Engineer: The target is a cysteine hydrolase from Pseudomonas: MTSYALTGAVIDDEGVTTIINEFTTSAARAAEWIRFYTGNSFTGTLILITTDIDGIKGKRRIVLDH

The starting design is a 92-residue minibinder: MKEQILSVLRILKKQGPDEFKEKLAQASGEVRVIIIPDDDSFSIFFYSKRGKPSEDKLKKLAKEAAKASKDRPVYSLSLAEMLALLQEVLAE

Folding the sequences together gives this model.
Amino acid sequence: MTSYALTGAVIDDEGVTTIINEFTTSAARAAEWIRFYTGNSFTGTLILITTDIDGIKGKRRIVLDH
Amino acid sequence: MKEQILSVLRILKKQGPDEFKEKLAQASGEVRVIIIPDDDSFSIFFYSKRGKPSEDKLKKLAKEAAKASKDRPVYSLSLAEMLALLQEVLAE
């Protein structure tokens, strides 16, 4: 079983900072979250942590540069 | 309500809650914490600015990001309520 944790902060076009902590065991849902954040006018940095039964399999830094 | 929130926080505990606690401790002003539990996922949002009715923005953000196919509960907690529940889970 693989899990996906997406954490970090996003800043919208009004300057509001929202702290994000999202978790799923669905690769499709994780991909949808990434498409949403990268496809909108956000600034910030998110970290995607992919974990398997053997431990953390990856960390991916996602820079949002509207 | 409480049990669904505790289930989410238990998962957060396993993921290493220190970064999340640190961000909450740095929050200032009036902070709302939005928790959206689901069967195979959850979302937790909060903002560090005060005074705006950003709860609607957080709900919209969570709905679009989660692509929920059905009505999922959306819980809104104060900072104090969130910290109390998190401490309860960490003490387990």
């Amino acid at each position: 079983m693989t899990s996906y944790a997406l954490t970090g902060a996003v800043i919208d076009d009004e300057g509001v900072t929202t702290i994000i902590n999202e978790f799923t065991t669905s690769a499709a849902r994780a991909a949808e979250w990434i498409r949403f954040y990268t496809g909108n006018s956000f600034t910030g940095t998110l970290i995607l942590i992919t974990t398997d039964i053997d431990g953390i399999k990856g960390k991916r830094r996602i820079v949002l540069d509207h | 309500m409480k049990e669904q929130i505790l289930s989410v926080l238990r998962i957060l505990k396993k993921q290493g809650p220190d970064e999340f606690k640190e961000k909450l401790a740095q929050a200032s002003g009036e902070v709302r914490v939005i928790i959206i539990p689901d069967d195979d996922s959850f979302s937790i949002f909060f903002y560090s600015k005060r005074g705006k009715p950003s709860e609607d923005k957080l709900k919209k953000l969570a709905k679009e990001a989660a692509k929920a196919s059905k009505d999922r509960p959306v819980y809104s907690l104060s900072l104090a309520e969130m910290l109390a529940l998190l401490q309860e889970v960490l003490a387990e």

How does it sit on the target?

Analyst: All structures and binding effects here are predictions, with no measurements behind them. The binder's second strand pairs with a target strand: binder Phe42, Ile44 and Phe46 form backbone hydrogen bonds with target Phe23, Asn21 and Ile19. The binder's first two helices also cover those target residues. Its third helix rests against target Phe36, with binder Leu61 also reaching target Thr18 and Phe42. Salt bridges join binder Asp38 and Asp40 to target Arg29, and binder Lys57 to target Asp12 and Glu14.

Engineer: Each round mutates the template, meaning the best binder so far. What do Phe20→Met and Phe42→Tyr do?

Analyst: Predicted binding is essentially unchanged, so the template stays. Binder Met20 gives up the phenylalanine's contact with target Asn21. Binder Tyr42, still aromatic, keeps both the backbone pairing and the packing with target Phe23.

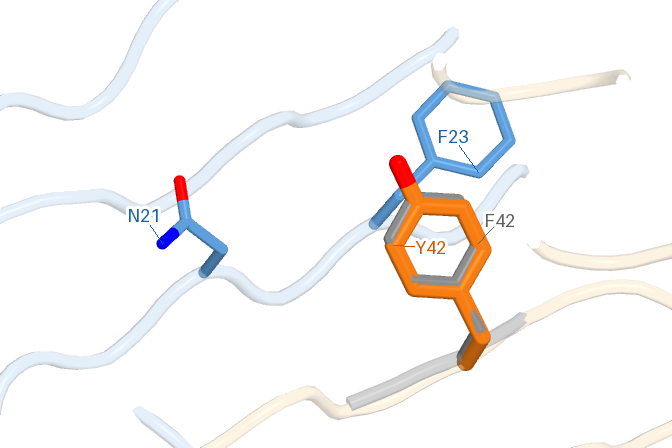
Phe42→Tyr near target Asn21 and Phe23, with the old side chain gray, the new one orange and target residues blue. Only one of the repeated predictions is pictured each time, with dashes for its possible hydrogen bonds; a bond that most other predictions lack is treated as absent in the text.

Engineer: What about Ile44→Glu with Glu64→Arg?

Analyst: They are predicted to destabilize the complex severely. The original residues pair with target Asn21 and lean on target Phe36, respectively, but the mutant cannot be placed reliably. A charge within the pairing strand may be costly, though either mutation could be responsible.

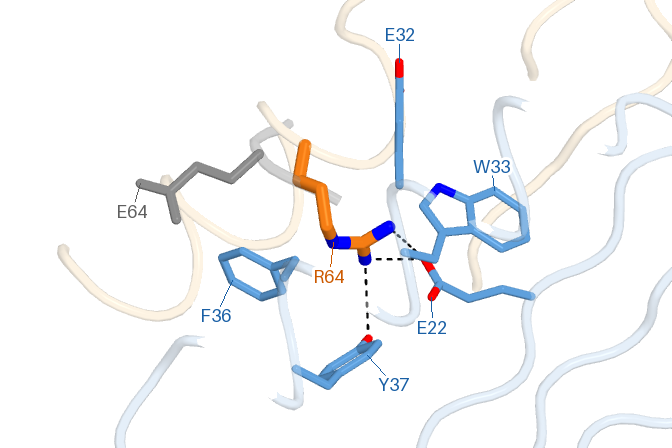
Glu64→Arg with target Glu22, Glu32, Trp33, Phe36 and Tyr37.

Engineer: And Phe42→Tyr with Lys67→Asn?

Analyst: Predicted binding is improved, and both mutations enter the template. Binder Tyr42 preserves the contacts with target Phe23. Where binder Lys67 lies against target Glu32, asparagine only grazes that helix, while neighboring binder Ala66 gains a backbone hydrogen bond to target Trp33. Binder Lys57 loses target Asp12, and binder Leu61 loses target Phe36. The shorter side chain may let the helix end settle, but it is never tested alone.

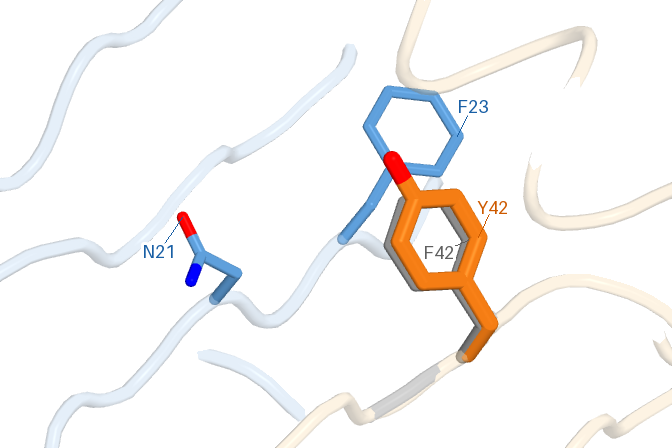
Phe42→Tyr beside target Asn21 and Phe23.

Engineer: How does the round with Glu19→Asp and Arg50→Leu go?

Analyst: The pair is predicted to be harmless but brings no gain, and is not kept. Binder position 19 loses a faint touch on target Thr7, and binder position 50 has no lasting contact either way.

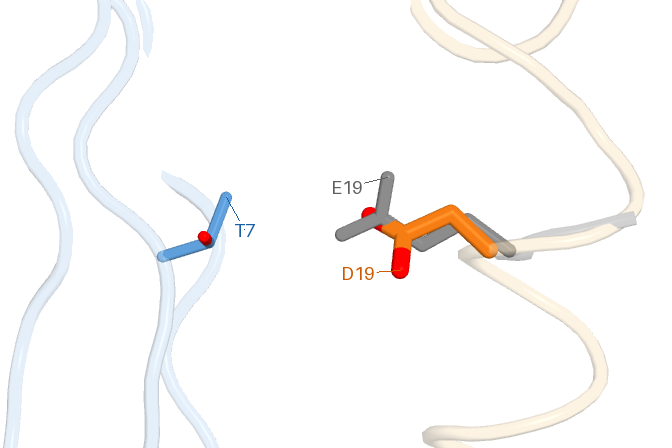
Glu19→Asp with target Thr7.

Engineer: What happens with Ser41→Lys and Tyr47→Thr?

Analyst: They are strongly disfavored by the calculation. Binder Ser41 hydrogen-bonds to target Thr24 and Arg29; lysine loses those bonds and brings a positive charge beside the arginine. Binder Tyr47 rests on target Thr18, whereas the smaller threonine just brushes target Thr17. Both repulsion and lost packing plausibly contribute.

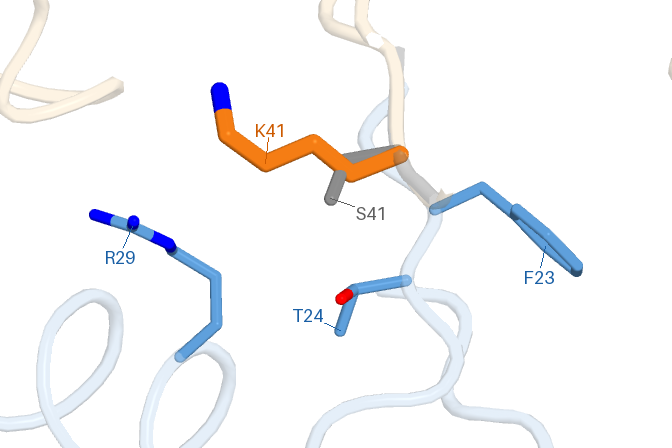
Ser41→Lys with target Phe23, Thr24 and Arg29.

Engineer: And Ile44→Leu with Phe45→Met?

Analyst: Predicted binding is greatly reduced. In the template, binder Ile44 pairs with target Asn21, and binder Phe45 spans target Thr18, Ile20 and Glu22. No dependable arrangement emerges for the mutant. Losing a strand-favoring, beta-branched residue and a broad ring together may undermine the pairing.

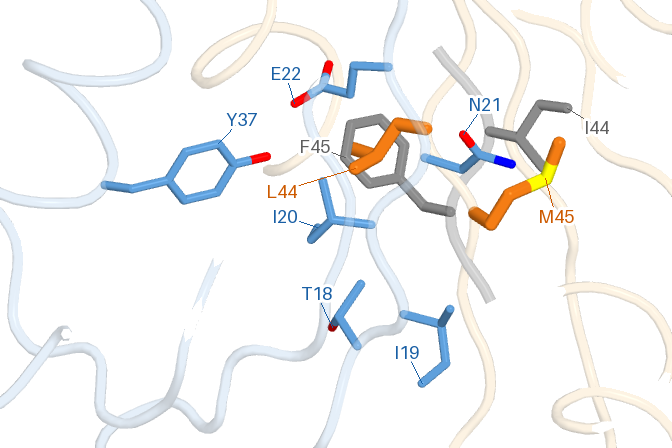
Ile44→Leu and Phe45→Met with target Thr18 through Glu22 and Tyr37.

Engineer: What do Gln15→Met and Ala65→Phe do?

Analyst: They are predicted to be very harmful. Binder Gln15 normally touches target Phe23, and binder Ala65 touches target Phe36, but the mutant's placement is too uncertain to give contacts. A ring may not fit where the alanine's methyl sits.

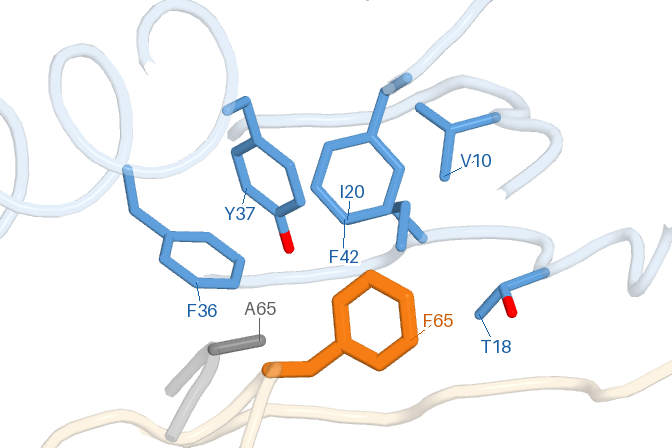
Ala65→Phe among target Val10, Thr18, Ile20, Phe36, Tyr37 and Phe42.

Engineer: How about Gln15→Phe with Ala27→Leu?

Analyst: Predicted binding is about the same, so neither is carried forward. Binder Phe15 still meets target Phe23, and binder Leu27 adds a contact with target Ile19. Losses elsewhere may offset that, including the backbone bond between binder Ser48 and target Thr17.

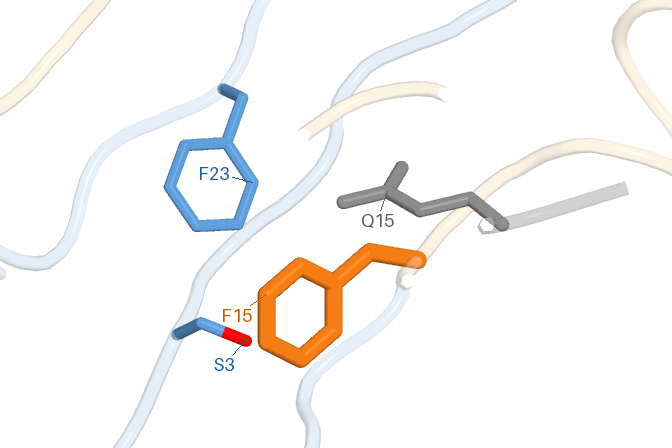
Gln15→Phe near target Ser3 and Phe23.

Engineer: And Ile44→Val with Phe45→Met?

Analyst: This round is disfavored by the calculation. Binder Val44 keeps the backbone bond to target Asn21, but binder Met45 holds only target Ile20, losing target Thr18 and Glu22, and the binder shifts position. The penalty is milder than with leucine at binder position 44, which suggests beta branching helps there.

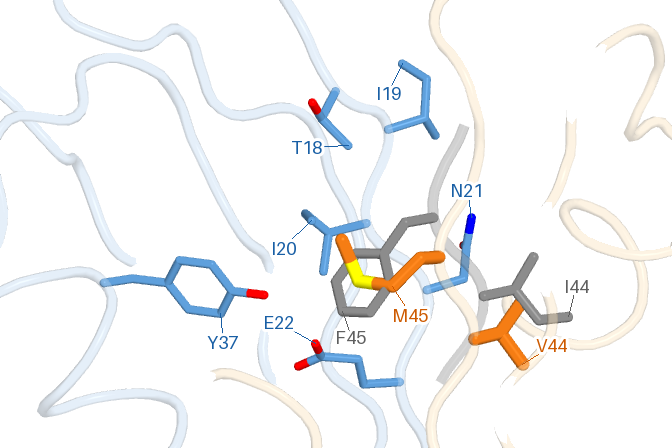
Ile44→Val and Phe45→Met with target Thr18 through Glu22 and Tyr37.

Engineer: What comes of Asp40→Asn and Leu61→Phe?

Analyst: They are predicted to stabilize the complex, and both join the template. Binder Asn40 retains the backbone bond to target Thr25. Binder Leu61 has no consistent contact in the outgoing template, whereas phenylalanine reaches target Val10, Thr18, Ile20 and Phe42. Binder Lys57 also regains target Asp12. The larger ring probably fills this mostly nonpolar patch better, although the two mutations are not separated.

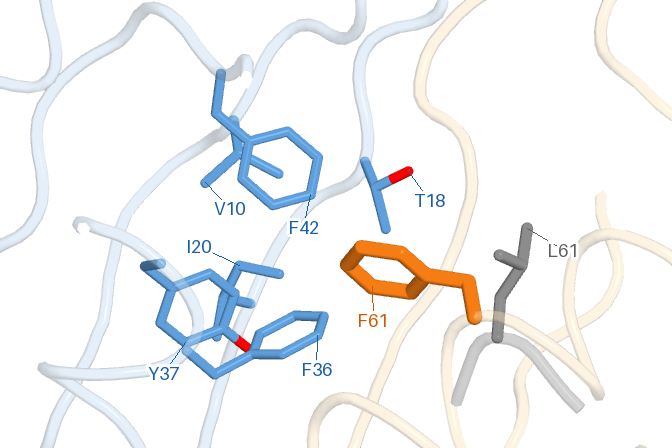
Leu61→Phe among target Val10, Thr18, Ile20, Phe36, Tyr37 and Phe42.

Engineer: What about Lys23→Val and Ala66→Tyr?

Analyst: Predicted binding is sharply reduced. Binder position 23 keeps its contact with target Ile19. Binder Ala66 makes backbone hydrogen bonds to target Arg29 and Trp33, while tyrosine merely lies against the arginine. Its bulk may push those partners away.

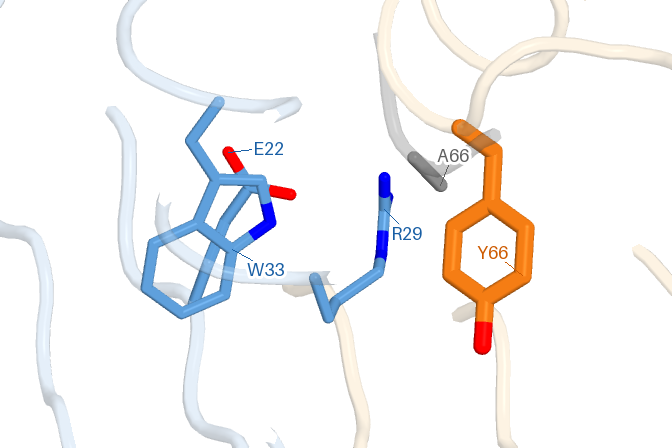
Ala66→Tyr with target Glu22, Arg29 and Trp33.

Engineer: And Phe20→Val with Glu64→Gln?

Analyst: The calculation strongly disfavors them. Binder Val20 loses target Asn21, while binder Gln64 stays on target Phe36. Methionine loses that same asparagine contact in a neutral round, so these contacts alone do not explain the drop.

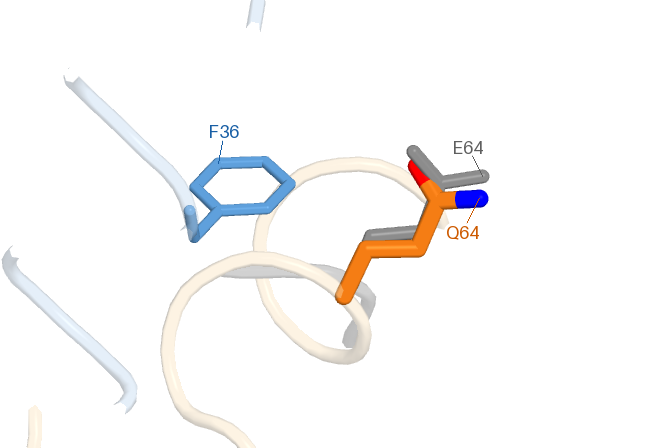
Glu64→Gln beside target Phe36.

Engineer: How do Gln15→Val and Phe46→Met fare?

Analyst: They are predicted to be harmless, with no advantage, and the template stands. Binder Val15 has less contact with target Phe23 than glutamine does. Binder Met46 keeps the backbone bond and packing with target Ile19, so a flexible nonpolar chain seems adequate there.

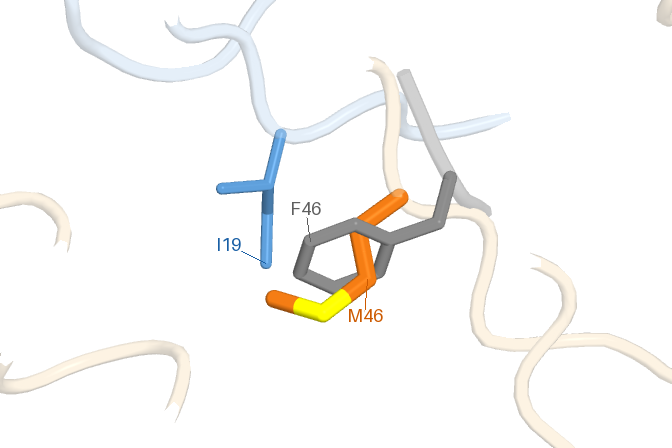
Phe46→Met beside target Ile19.

Engineer: What about Ser41→Asp with Tyr47→His?

Analyst: Together they are predicted to destabilize the complex greatly. Binder Asp41 keeps the hydrogen bond to target Thr24 and adds a salt bridge to target Arg29. However, binder His47 loses the tyrosine's packing against target Val16 and Thr18, and binder Asn40 loses its backbone bond to target Thr25. The new charge pair apparently cannot compensate.

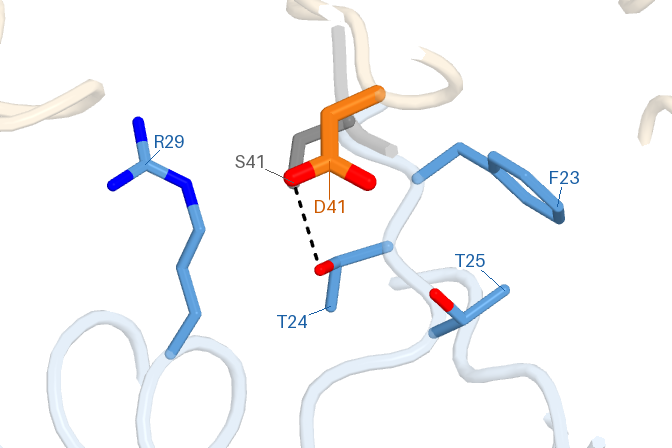
Ser41→Asp with target Phe23, Thr24, Thr25 and Arg29.

Engineer: And Phe20→Tyr with Phe61→Tyr?

Analyst: This round is predicted to be very harmful. Binder Tyr20 still touches target Asn21, but binder Tyr61 keeps only target Phe42, losing target Val10, Thr18 and Ile20. A hydroxyl is probably hard to bury in that patch.

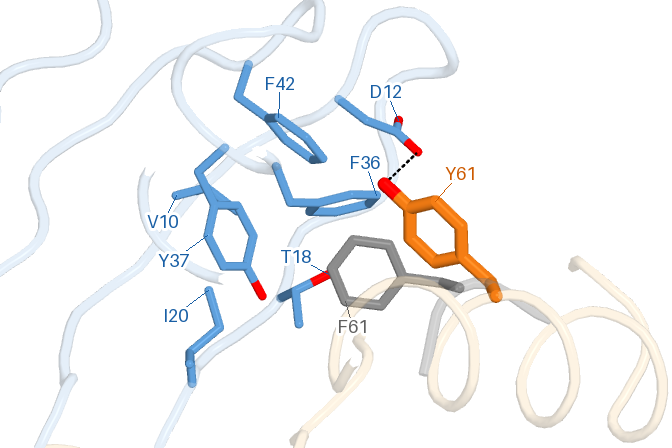
Phe61→Tyr among target Val10, Asp12, Thr18, Ile20, Phe36, Tyr37 and Phe42.

Engineer: What do Glu64→Met and Ala66→Phe do?

Analyst: Predicted binding is much reduced. Binder Met64 keeps target Phe36 and adds target Tyr37. Binder Phe66 rests against target Arg29 but loses the backbone bonds to it and to target Trp33. This echoes the tyrosine result and suggests that a ring is too large here.

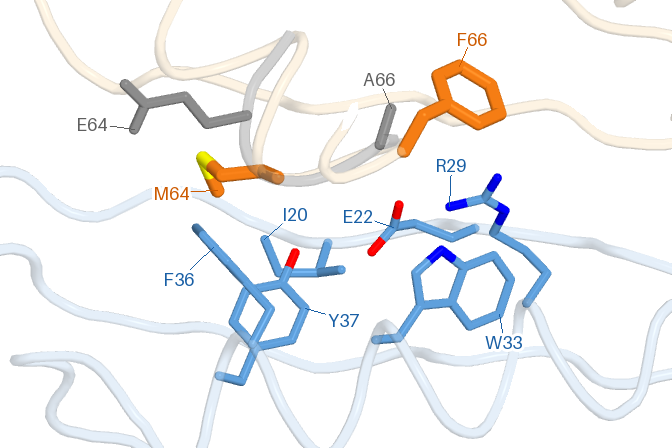
Glu64→Met and Ala66→Phe with target Ile20, Glu22, Arg29, Trp33, Phe36 and Tyr37.

Engineer: Which design comes out best overall?

Analyst: The template carrying Asp40→Asn, Phe42→Tyr, Leu61→Phe and Lys67→Asn: MKEQILSVLRILKKQGPDEFKEKLAQASGEVRVIIIPDDNSYSIFFYSKRGKPSEDKLKKFAKEAANASKDRPVYSLSLAEMLALLQEVLAE

Its predicted binding is greatly improved over the start, and its interface is modelled with confidence.

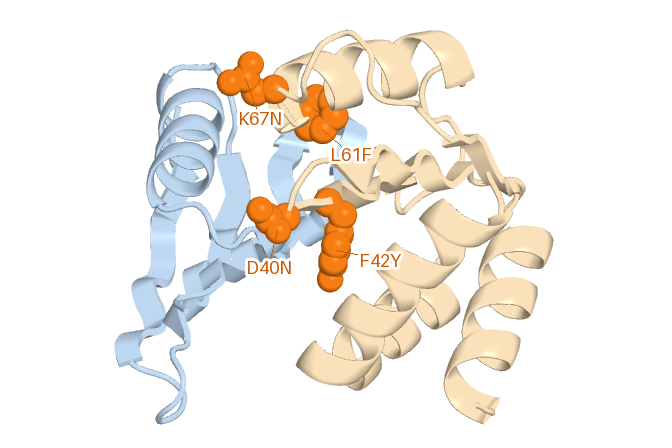
The final complex, with the target pale blue, the binder pale orange and side chains that differ from the start as orange spheres.

Engineer: So what does this target want from a binder?

Analyst: Because the mutations come in pairs, preferences at single positions are inferences. The predictions favor backbone pairing along target Thr17 to Thr25. On the binder's strand, they favor small, polar Ser41, an aromatic ring at 42, beta-branched Ile44, and the broad rings of Phe45 and Tyr47. Binder position 46 accepts phenylalanine or methionine, and binder position 15 tolerates several side chains.

Along the binder's third helix, they favor Phe61 in the patch formed by target Val10, Thr18, Ile20 and Phe42. Small binder Ala65 and Ala66 allow a close approach to the target helix, and binder Asn67, just beyond, hydrogen-bonds to target Glu32. Binder Asp38 and Lys57 supply complementary charges.

The predictions disfavor combinations that put charge at binder position 41 or 44, shrink the side chain at 45 or 47, add a hydroxyl to the ring at 61, or place an aromatic ring at 65 or 66.